# A minibinder against DNA polymerase III subunit chi

The starting design is a 65-residue minibinder that lays two helices against its target, the chi subunit of DNA polymerase III from Alphaproteobacteria.

Starting design: MTKKEIIEKLIKAHFEAQEIEVKQFYKEIEGLSAEEKHKRKKEFNKFLVKQFNLMLDLVDAIKEL

Target: MGQAGSEIWFYHLEVASVDETLPPLVEKCLERGWRAQIRSPSPERLRHLDGHLWSWKPASWLPHHGPDDPEGAKSPIQLISAEGTLANQQIGSEALFLLDGAHWGELTGVVRIFVLFDGREEEHVTHARQQWRMAKEAGLSPAYWRQTEDGRWAKTG

Computed backbone of the complex, before any changes:
């Protein structure tokens, strides 16, 4: 059950990729002193991010632990398989990133949830709408983001 | 200066220092093989993880003052 007042932000991806969208958001979270968890059911996604987060931008590094690392609970950023349980996470994270249709589960300590989904795929959009309804029912504060023509993310709902 | 302002400055300084460390790290590994670069990146990642957690320990200590 989520905490009352936690925010959940839906990012509708059409032009921008996960590779372009996720790292800047995670960086902002770390700059707030937040720990982040990134959840996906895709092993291929997690393996790719394991390398990408270290070198996504010159002179920037997003320190993290992968899904199989036993020290993951103390990581600034933890990559989590969707099959992993949140019960293995002893240190709460303020930010939770849901990729590839992953769901949030237990939200103790979470301040903001980021749902990134492929807006070009009707099934993914339908799934995100279900997550939006579930978020409302759980008492979360949802917001919806799309890119403007100049490439910025703007709140549309 | 408030606790919030002190914490914000601490976090900012941490990331400014990290940027310097990352730039220096990439210079240090520039001529290494891909395999050795990967090993060094894993070690450097562990170092940065420790540094971030130490910064958060200080943040927590400031909150308790």
């Amino acid at each position: 059950m989520g905490q009352a007042g936690s925010e959940i932000w839906f990012y509708h991806l059409e032009v921008a990729s996960v590779d372009e969208t996720l790292p800047p958001l995670v960086e902002k979270c770390l700059e707030r002193g937040w720990r982040a968890q990134i959840r996906s059911p895709s092993p291929e996604r997690l393996r790719h991010l394991d390398g990408h987060l270290w070198s996504w931008k010159p002179a920037s590094w997003l320190p993290h632990h992968g899904p199989d690392d036993p020290e993951g609970a103390k990581s600034p950023i933890q990559l989590i398989s969707a099959e992993g349980t949140l019960a293995n996470q002893q240190i709460g994270s303020e930010a939770l990133f849901l990729l590839d249709g992953a769901h949030w589960g237990e939200l103790t300590g979470v301040v903001r949830i980021f749902v990134l989904f492929d807006g070009r795929e009707e099934e993914h959009v339908t799934h995100a709408r279900q997550q939006w309804r579930m978020a409302k029912e759980a008492g979360l504060s949802p917001a919806y983001w799309r890119q403007t023509e100049d490439g910025r993310w703007a709140k549309t709902g | 200066m408030t606790k919030k302002e002190i914490i914000e400055k601490l976090i900012k300084a941490h990331f400014e220092a990290q940027e310097i460390e990352v730039k220096q790290f990439y210079k240090e590994i520039e001529g290494l093989s891909a395999e050795e670069k990967h090993k060094r990146k894993k070690e450097f990642n562990k170092f940065l993880v420790k540094q971030f957690n130490l910064m958060l320990d200080l943040v927590d200590a400031i909150k308790e003052l």

The binder's first helix runs from target Leu30 and Glu31 to the loop bearing Ala59 and Trp61. Its second helix crosses target Trp54, Trp61, Pro63 and Pro76 and reaches Arg35. Every structure and binding outcome here is computed, not measured. Each mutant is built on and compared with the incumbent, the best design so far.

## Along the target's Ala59 loop and Glu31 helix

Does changing binder lysine 23 to leucine and valine 49 to alanine weaken or strengthen the association with the target?

Prediction: It strengthens it, and this mutant becomes the incumbent. On the first helix, Leu23 rests against target Ala59 as the lysine did, and binder Glu19 joins it there. On the second, Ala49 keeps target Pro76 but gives up Pro63 and His65. An uncharged leucine may suit Ala59's methyl group better, though neither replacement can be credited alone.

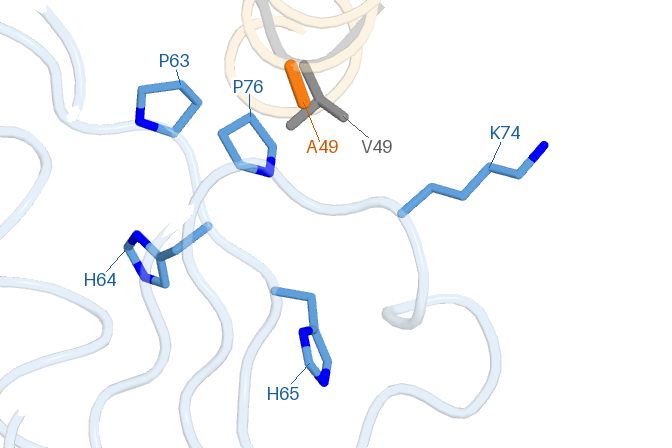
Valine 49 to alanine near target Pro63, His65 and Pro76, with the old side chain gray, the new one orange and target residues blue. Each close-up shows one of several predicted models, with close polar atoms joined by dashes; the discussion ignores those that don't recur across predictions.

Is changing binder isoleucine 11 to histidine and glutamate 19 to leucine an upgrade?

Prediction: No, a large downgrade, so the incumbent stays. Both positions lie on the first helix. His11 touches target Arg32 instead of Glu31, while Leu19 still meets target Ala59. These modest shifts do not explain so large a loss or show which replacement causes it.

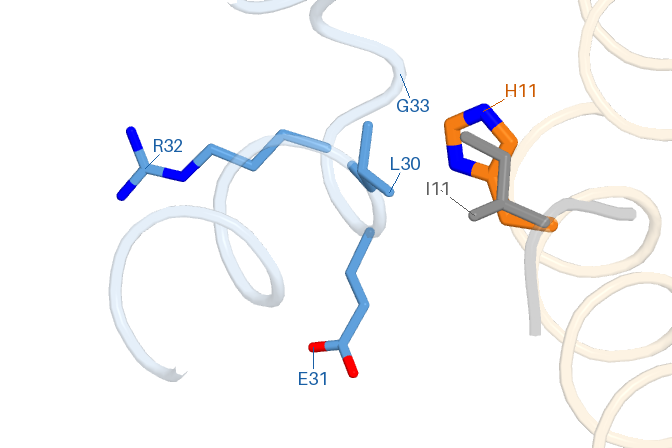
Isoleucine 11 to histidine beside target Glu31 and Arg32.

Does changing binder tyrosine 26 to arginine make it stickier to the target?

Prediction: Yes, stickier, and Arg26 joins Leu23 and Ala49 in the incumbent. The tyrosine leaned on target Trp61. The arginine reaches from the first helix to lie against target Pro58 and hydrogen-bond to the backbone of Trp54, Pro58 and Ser60. Binder Leu23 also picks up Pro58. Loops and helix ends often expose carbonyl oxygens, and a long, positively charged hydrogen-bond donor probably satisfies them well.

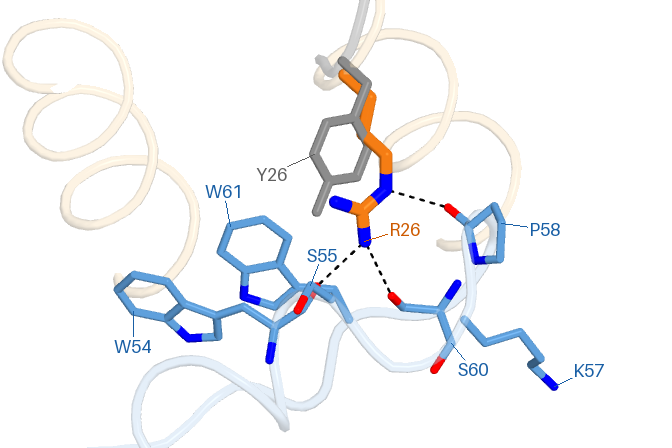
Tyrosine 26 to arginine among target Trp54, Pro58, Ser60 and Trp61.

Is the mutant with phenylalanine 15 to leucine and glutamate 19 to asparagine a stronger or weaker binder than the incumbent?

Prediction: Weaker, and it is set aside. Binder Phe15 spanned target Leu30 and Glu31, whereas leucine reaches only Glu31. Asn19 stays on target Ala59, and binder Asn53 loses its hydrogen bond to target Arg35. Losing the nonpolar contact with Leu30 is a plausible cause, but the two replacements are not separated.

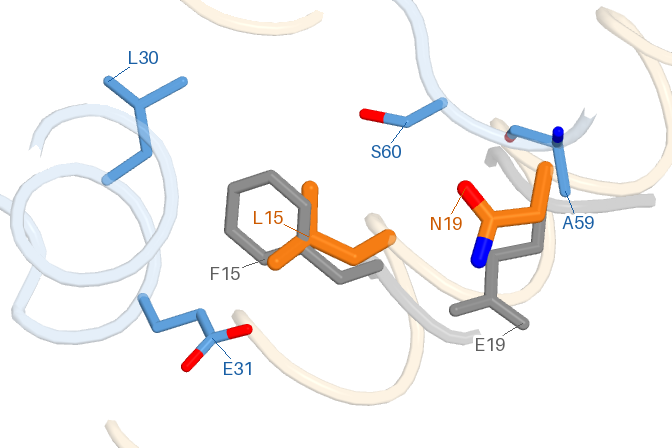
Phenylalanine 15 to leucine and glutamate 19 to asparagine, with target Leu30, Glu31 and Ala59.

## Around the target's tryptophans and Pro76

Does changing binder lysine 41 to methionine and leucine 54 to lysine strengthen or weaken the complex?

Prediction: It does neither, and the incumbent stays. On the second helix, Met41 lies against target Trp54 and Trp61 just as lysine did, suggesting that this contact needs no charge. The binder's own position 54 makes no lasting contact with the target as either residue.

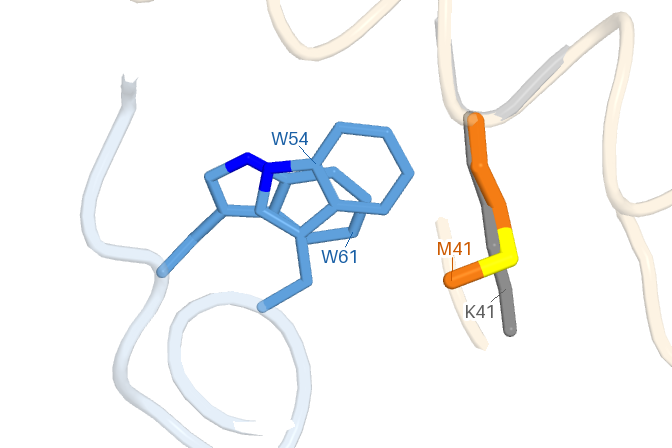
Lysine 41 to methionine beside target Trp54 and Trp61.

Were the binder to carry lysine 41 to methionine and phenylalanine 52 to alanine, how would it fare against the incumbent?

Prediction: Likely on par, so neither replacement is kept. Met41 again covers the target tryptophans. Further along the second helix, Ala52 retains target Pro76 but loses Leu30 and Gly33. Target Arg35 trades its hydrogen bond with binder Asn53 for a salt bridge with binder Asp57, and binder His38 and Lys42 meet target Trp54. These gains may offset the missing ring.

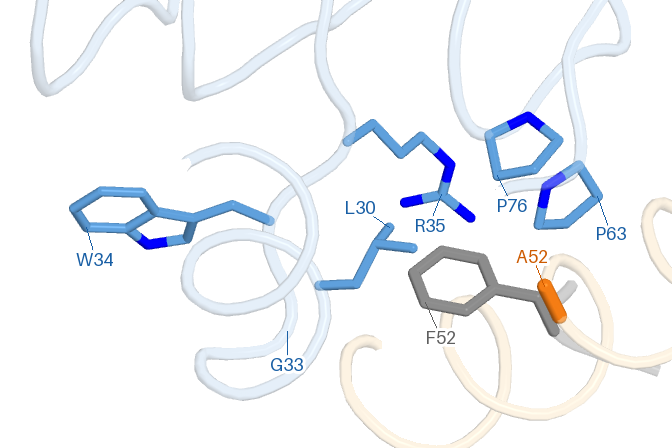
Phenylalanine 52 to alanine near target Leu30, Gly33 and Pro76.

Does changing binder arginine 26 to histidine and phenylalanine 52 to glutamine weaken or strengthen the association?

Prediction: It weakens it greatly, and the mutant is dropped. His26 only grazes target Pro58 and Trp61, and arginine's backbone hydrogen bonds vanish. Gln52 keeps only target Pro76. New salt bridges from binder Asp57 and Asp60 to target Arg35 do not compensate. Since alanine at 52 shed the same contacts without evident cost, the shorter histidine is the likelier cause, although glutamine may contribute.

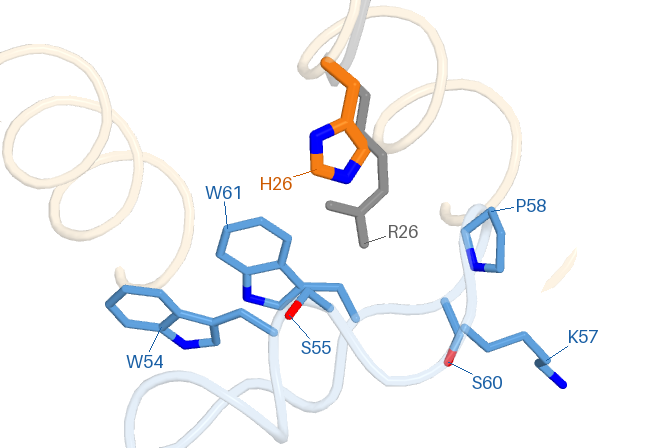
Arginine 26 to histidine near target Trp54, Pro58, Ser60 and Trp61.

Is changing binder isoleucine 11 to tyrosine and alanine 49 to threonine an upgrade?

Prediction: No, more of a sidegrade, and it is not kept. Tyr11 leaves target Glu31 for Arg32 and Gly33, hydrogen-bonding to the Arg32 backbone. Thr49 touches target His65 as well as Pro76. A new hydrogen bond may gain little when both partners must give up water to form it.

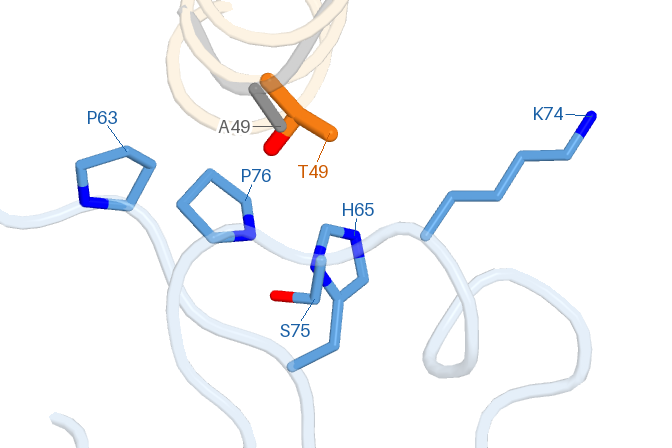
Alanine 49 to threonine near target His65 and Pro76.

Does changing lysine 41 to methionine by itself make the binder stickier?

Prediction: No, about equally sticky, so Lys41 remains. Either side chain lies against target Trp54 and Trp61. With the replacement isolated, it appears that methionine does the same job as the hydrocarbon stem of lysine.

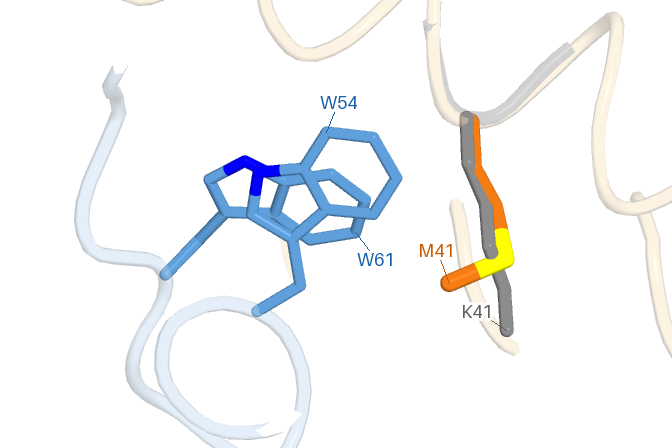
Lysine 41 to methionine, with target Trp54 and Trp61.

Is the mutant with leucine 48 to isoleucine and phenylalanine 52 to alanine a stronger or weaker binder than the incumbent?

Prediction: Neither, about on par, and the incumbent stands. On the second helix, Ile48 preserves leucine's nonpolar contacts with target Trp61 and Pro63. Ala52 again loses target Leu30 and Gly33, while target Arg35 releases binder Asn53 and forms salt bridges with binder Asp57 and Asp60. The ring at 52 seems dispensable here, perhaps because those charges compensate.

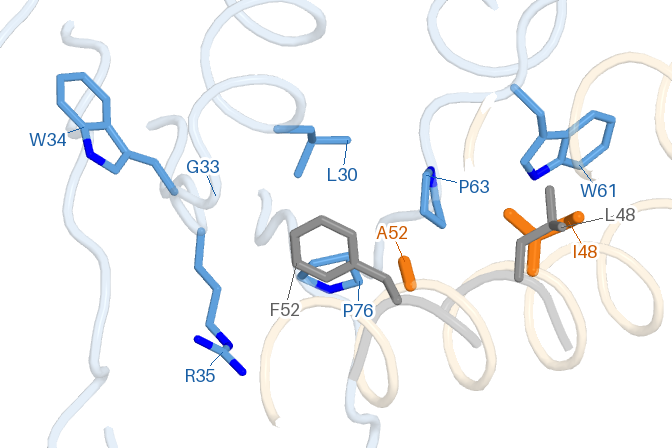
Leucine 48 to isoleucine and phenylalanine 52 to alanine, with target Leu30, Trp61, Pro63 and Pro76.

Does changing binder alanine 49 to isoleucine strengthen or weaken the complex?

Prediction: It does neither, so Ala49 stays. Alanine touches only target Pro76, and isoleucine adds Pro63, His64 and Ser75. These target loops seem to have room for a larger nonpolar side chain without rewarding it.

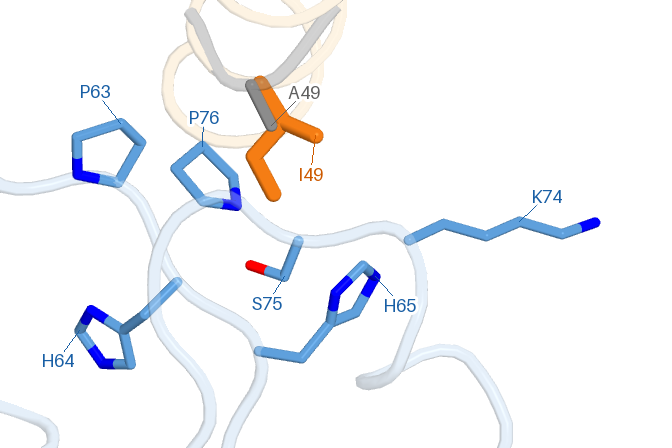
Alanine 49 to isoleucine among target Pro63, His64, Ser75 and Pro76.

## The target's stretch from Trp54 to Trp61

Were the binder to carry valine 22 to histidine, how would it fare against the incumbent?

Prediction: Likely far worse, so Val22 stays. This first-helix valine fits against target Ala59 and Trp61. Histidine leaves Trp61 and hydrogen-bonds to the backbone of target Pro58 and Ser60. Meanwhile binder Arg26 loses its bonds to target Trp54 and Pro58, and binder Phe25 comes off Trp61. The larger, polar ring probably makes its own bonds at the expense of more valuable neighboring contacts.

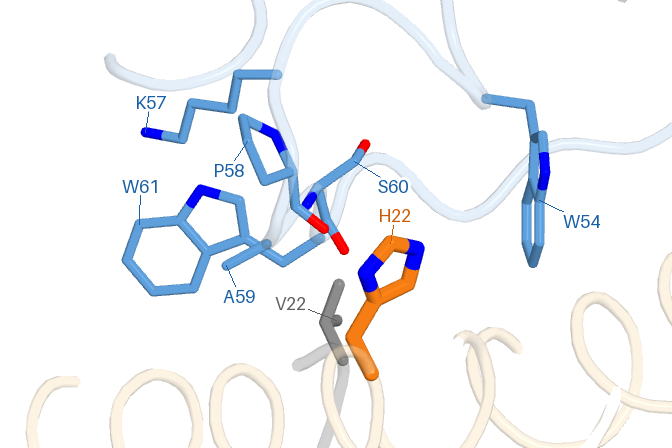
Valine 22 to histidine beside target Pro58, Ala59, Ser60 and Trp61.

Does changing binder arginine 26 to lysine and alanine 49 to methionine weaken or strengthen the association?

Prediction: It does neither, and the incumbent is unchanged. Lys26 reproduces the backbone hydrogen bonds to target Trp54, Pro58 and Ser60, adds Lys57, and rests on Trp61 instead of Pro58. Met49 spreads beyond target Pro76 to Pro63, His64, His65 and Ser75. Given that extra bulk at 49 made no difference before, lysine appears to be a fair substitute as a long, positive donor.

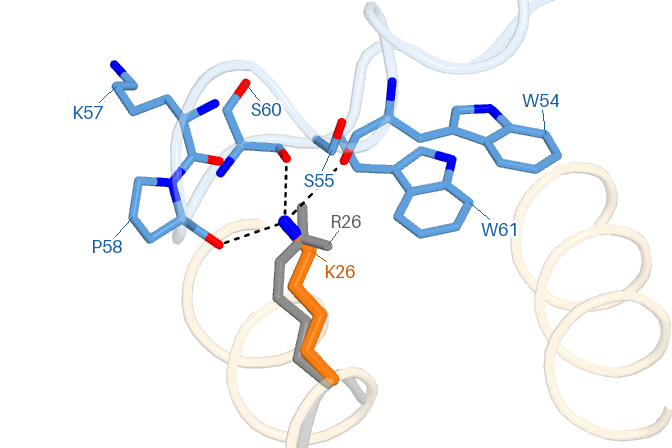
Arginine 26 to lysine among target Trp54, Lys57, Pro58 and Ser60.

Is changing binder phenylalanine 44 to aspartate an upgrade?

Prediction: No, a steep downgrade, and Phe44 is retained. This second-helix position still touches target Trp61, but with a carboxylate in place of an aromatic ring. Binder Asn45 loses its hydrogen bond to target Trp54, and binder Val22 and Leu23 slip off target Ala59 and Pro58, respectively. Shielding a charge from water beside the tryptophan is probably costly and may unsettle the surrounding fit.

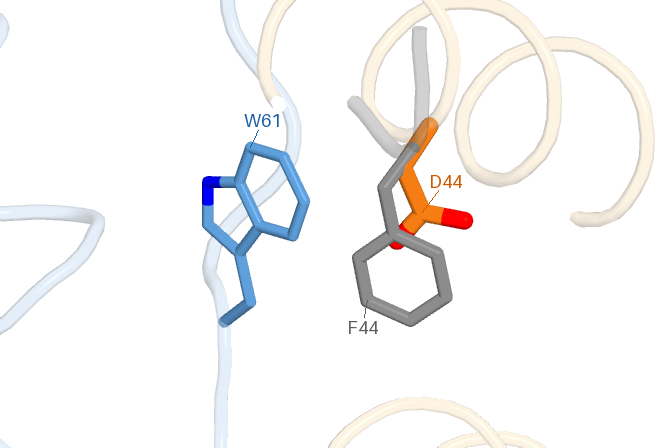
Phenylalanine 44 to aspartate beside target Trp61.

Does changing glutamate 19 to arginine make the binder stickier?

Prediction: No, about equally sticky, so Glu19 stays. Both side chains touch target Ala59. That reversing the charge matters so little suggests this position has no important charged partner.

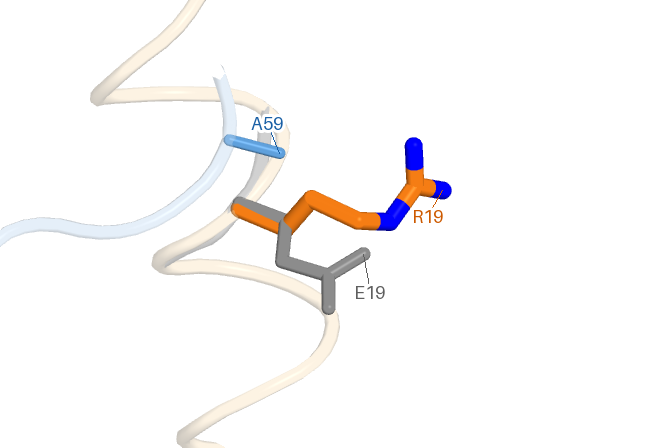
Glutamate 19 to arginine beside target Ala59.

Is the lysine 41 to asparagine mutant a stronger or weaker binder than the incumbent?

Prediction: Neither, about level with it, and it is not adopted. The shorter, polar asparagine still meets target Trp54 and Trp61. With lysine, methionine and asparagine all serving, the position apparently requires neither charge nor a long nonpolar chain.

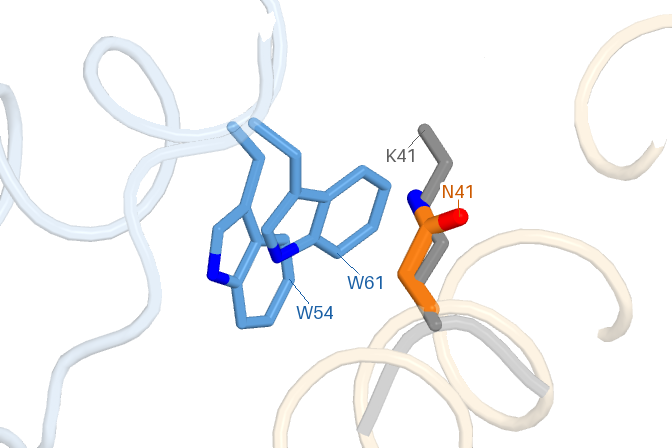
Lysine 41 to asparagine beside target Trp54 and Trp61.

## From the target's Pro58 loop to Arg35

Does changing binder arginine 26 to methionine and leucine 56 to alanine strengthen or weaken the complex?

Prediction: It weakens it sharply, and the incumbent stays. Methionine's side chain is long but cannot donate arginine's hydrogen bonds, and it finds no stable hold on the target. Late in the second helix, Leu56 covered target Gly33 and Arg35, whereas alanine merely brushes Arg35. The lost backbone bonds probably matter, though the smaller residue at 56 may share the blame.

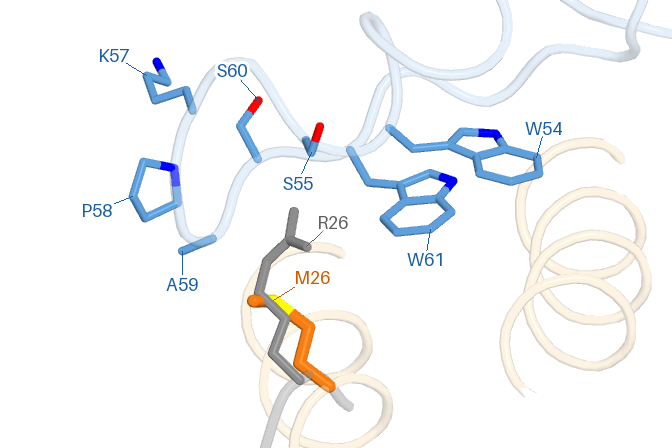
Arginine 26 to methionine near target Trp54, Pro58 and Ser60.

Were the binder to carry arginine 26 to tyrosine and alanine 49 to valine, how would it fare against the incumbent?

Prediction: Likely much worse, so these starting residues are not restored. Tyr26 returns to target Trp61 without arginine's backbone bonds, Val49 adds target Pro63 to Pro76, and binder Asn53 loses its bond to target Arg35. The earlier isolated comparison of tyrosine and arginine points to position 26 for at least part of the loss.

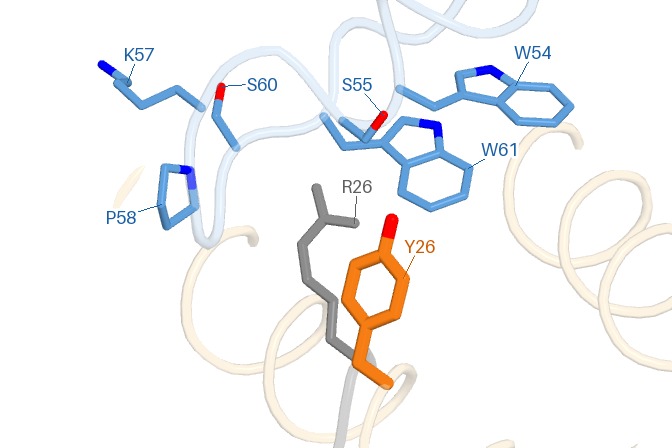
Arginine 26 to tyrosine near target Trp54, Pro58, Ser60 and Trp61.

Does changing binder asparagine 53 to tyrosine weaken or strengthen the association?

Prediction: It does neither, and Asn53 remains. From the second helix, asparagine hydrogen-bonds to target Arg35 and the Lys74 backbone. Tyrosine instead lies against target Arg35, Ser75 and Pro76 and bonds to the Ser75 backbone, while binder Ala49 and Leu56 lose Pro76 and Arg35, respectively. Gains and losses seem to cancel.

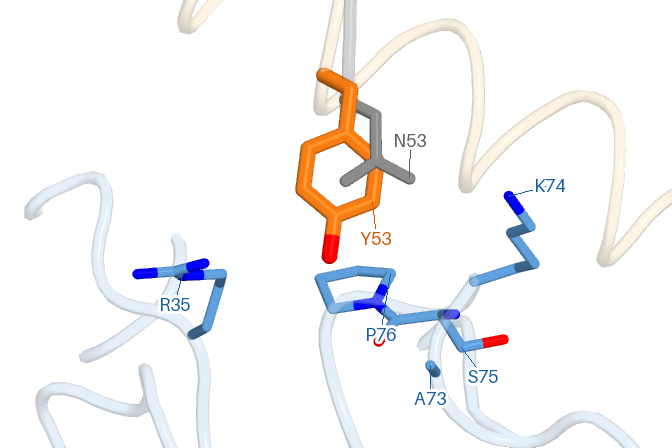
Asparagine 53 to tyrosine among target Arg35, Lys74, Ser75 and Pro76.

## The whole interface

The best design carries lysine 23 to leucine, tyrosine 26 to arginine and valine 49 to alanine. It is predicted to bind far better than the starting design, and its interface is modelled with confidence.

Final design: MTKKEIIEKLIKAHFEAQEIEVLQFRKEIEGLSAEEKHKRKKEFNKFLAKQFNLMLDLVDAIKEL

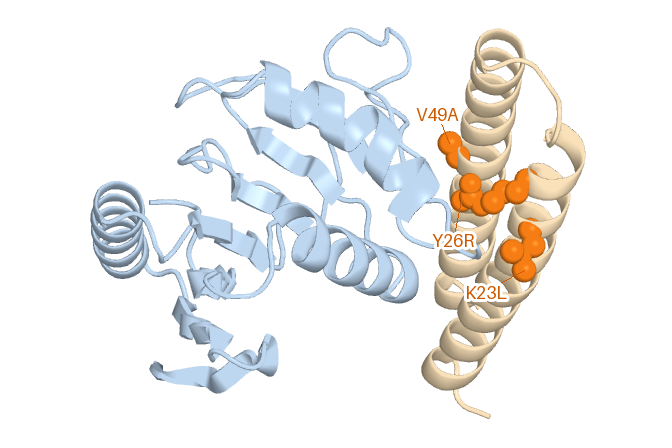
The final complex, with the target pale blue, the binder pale orange and the side chains that differ from the start as orange spheres.

The predictions favor a binder built around the target's stretch from Trp54 to Trp61. Binder position 26 does best with a long, positive donor for that backbone: arginine, or apparently lysine. Nearby, they favor a compact nonpolar valine at 22 and an aromatic phenylalanine at 44, both against target Trp61. Binder Gln18 and Asn45 also hydrogen-bond to this region, but their importance is untested.

Elsewhere on the binder, Leu23 and Ala49 are favored as a pair, and Phe15 and Leu56 seem worth keeping, though the evidence comes only from double mutants. Positions 41, 49 and 53 tolerate varied side chains, 19 accepts a charge reversal, and 52 can shrink to alanine in the combinations tried. The predictions argue against tyrosine at 26, probably also histidine or methionine there, against aspartate at 44, and against a bulky polar residue at 22 that disturbs the bonds made by Arg26.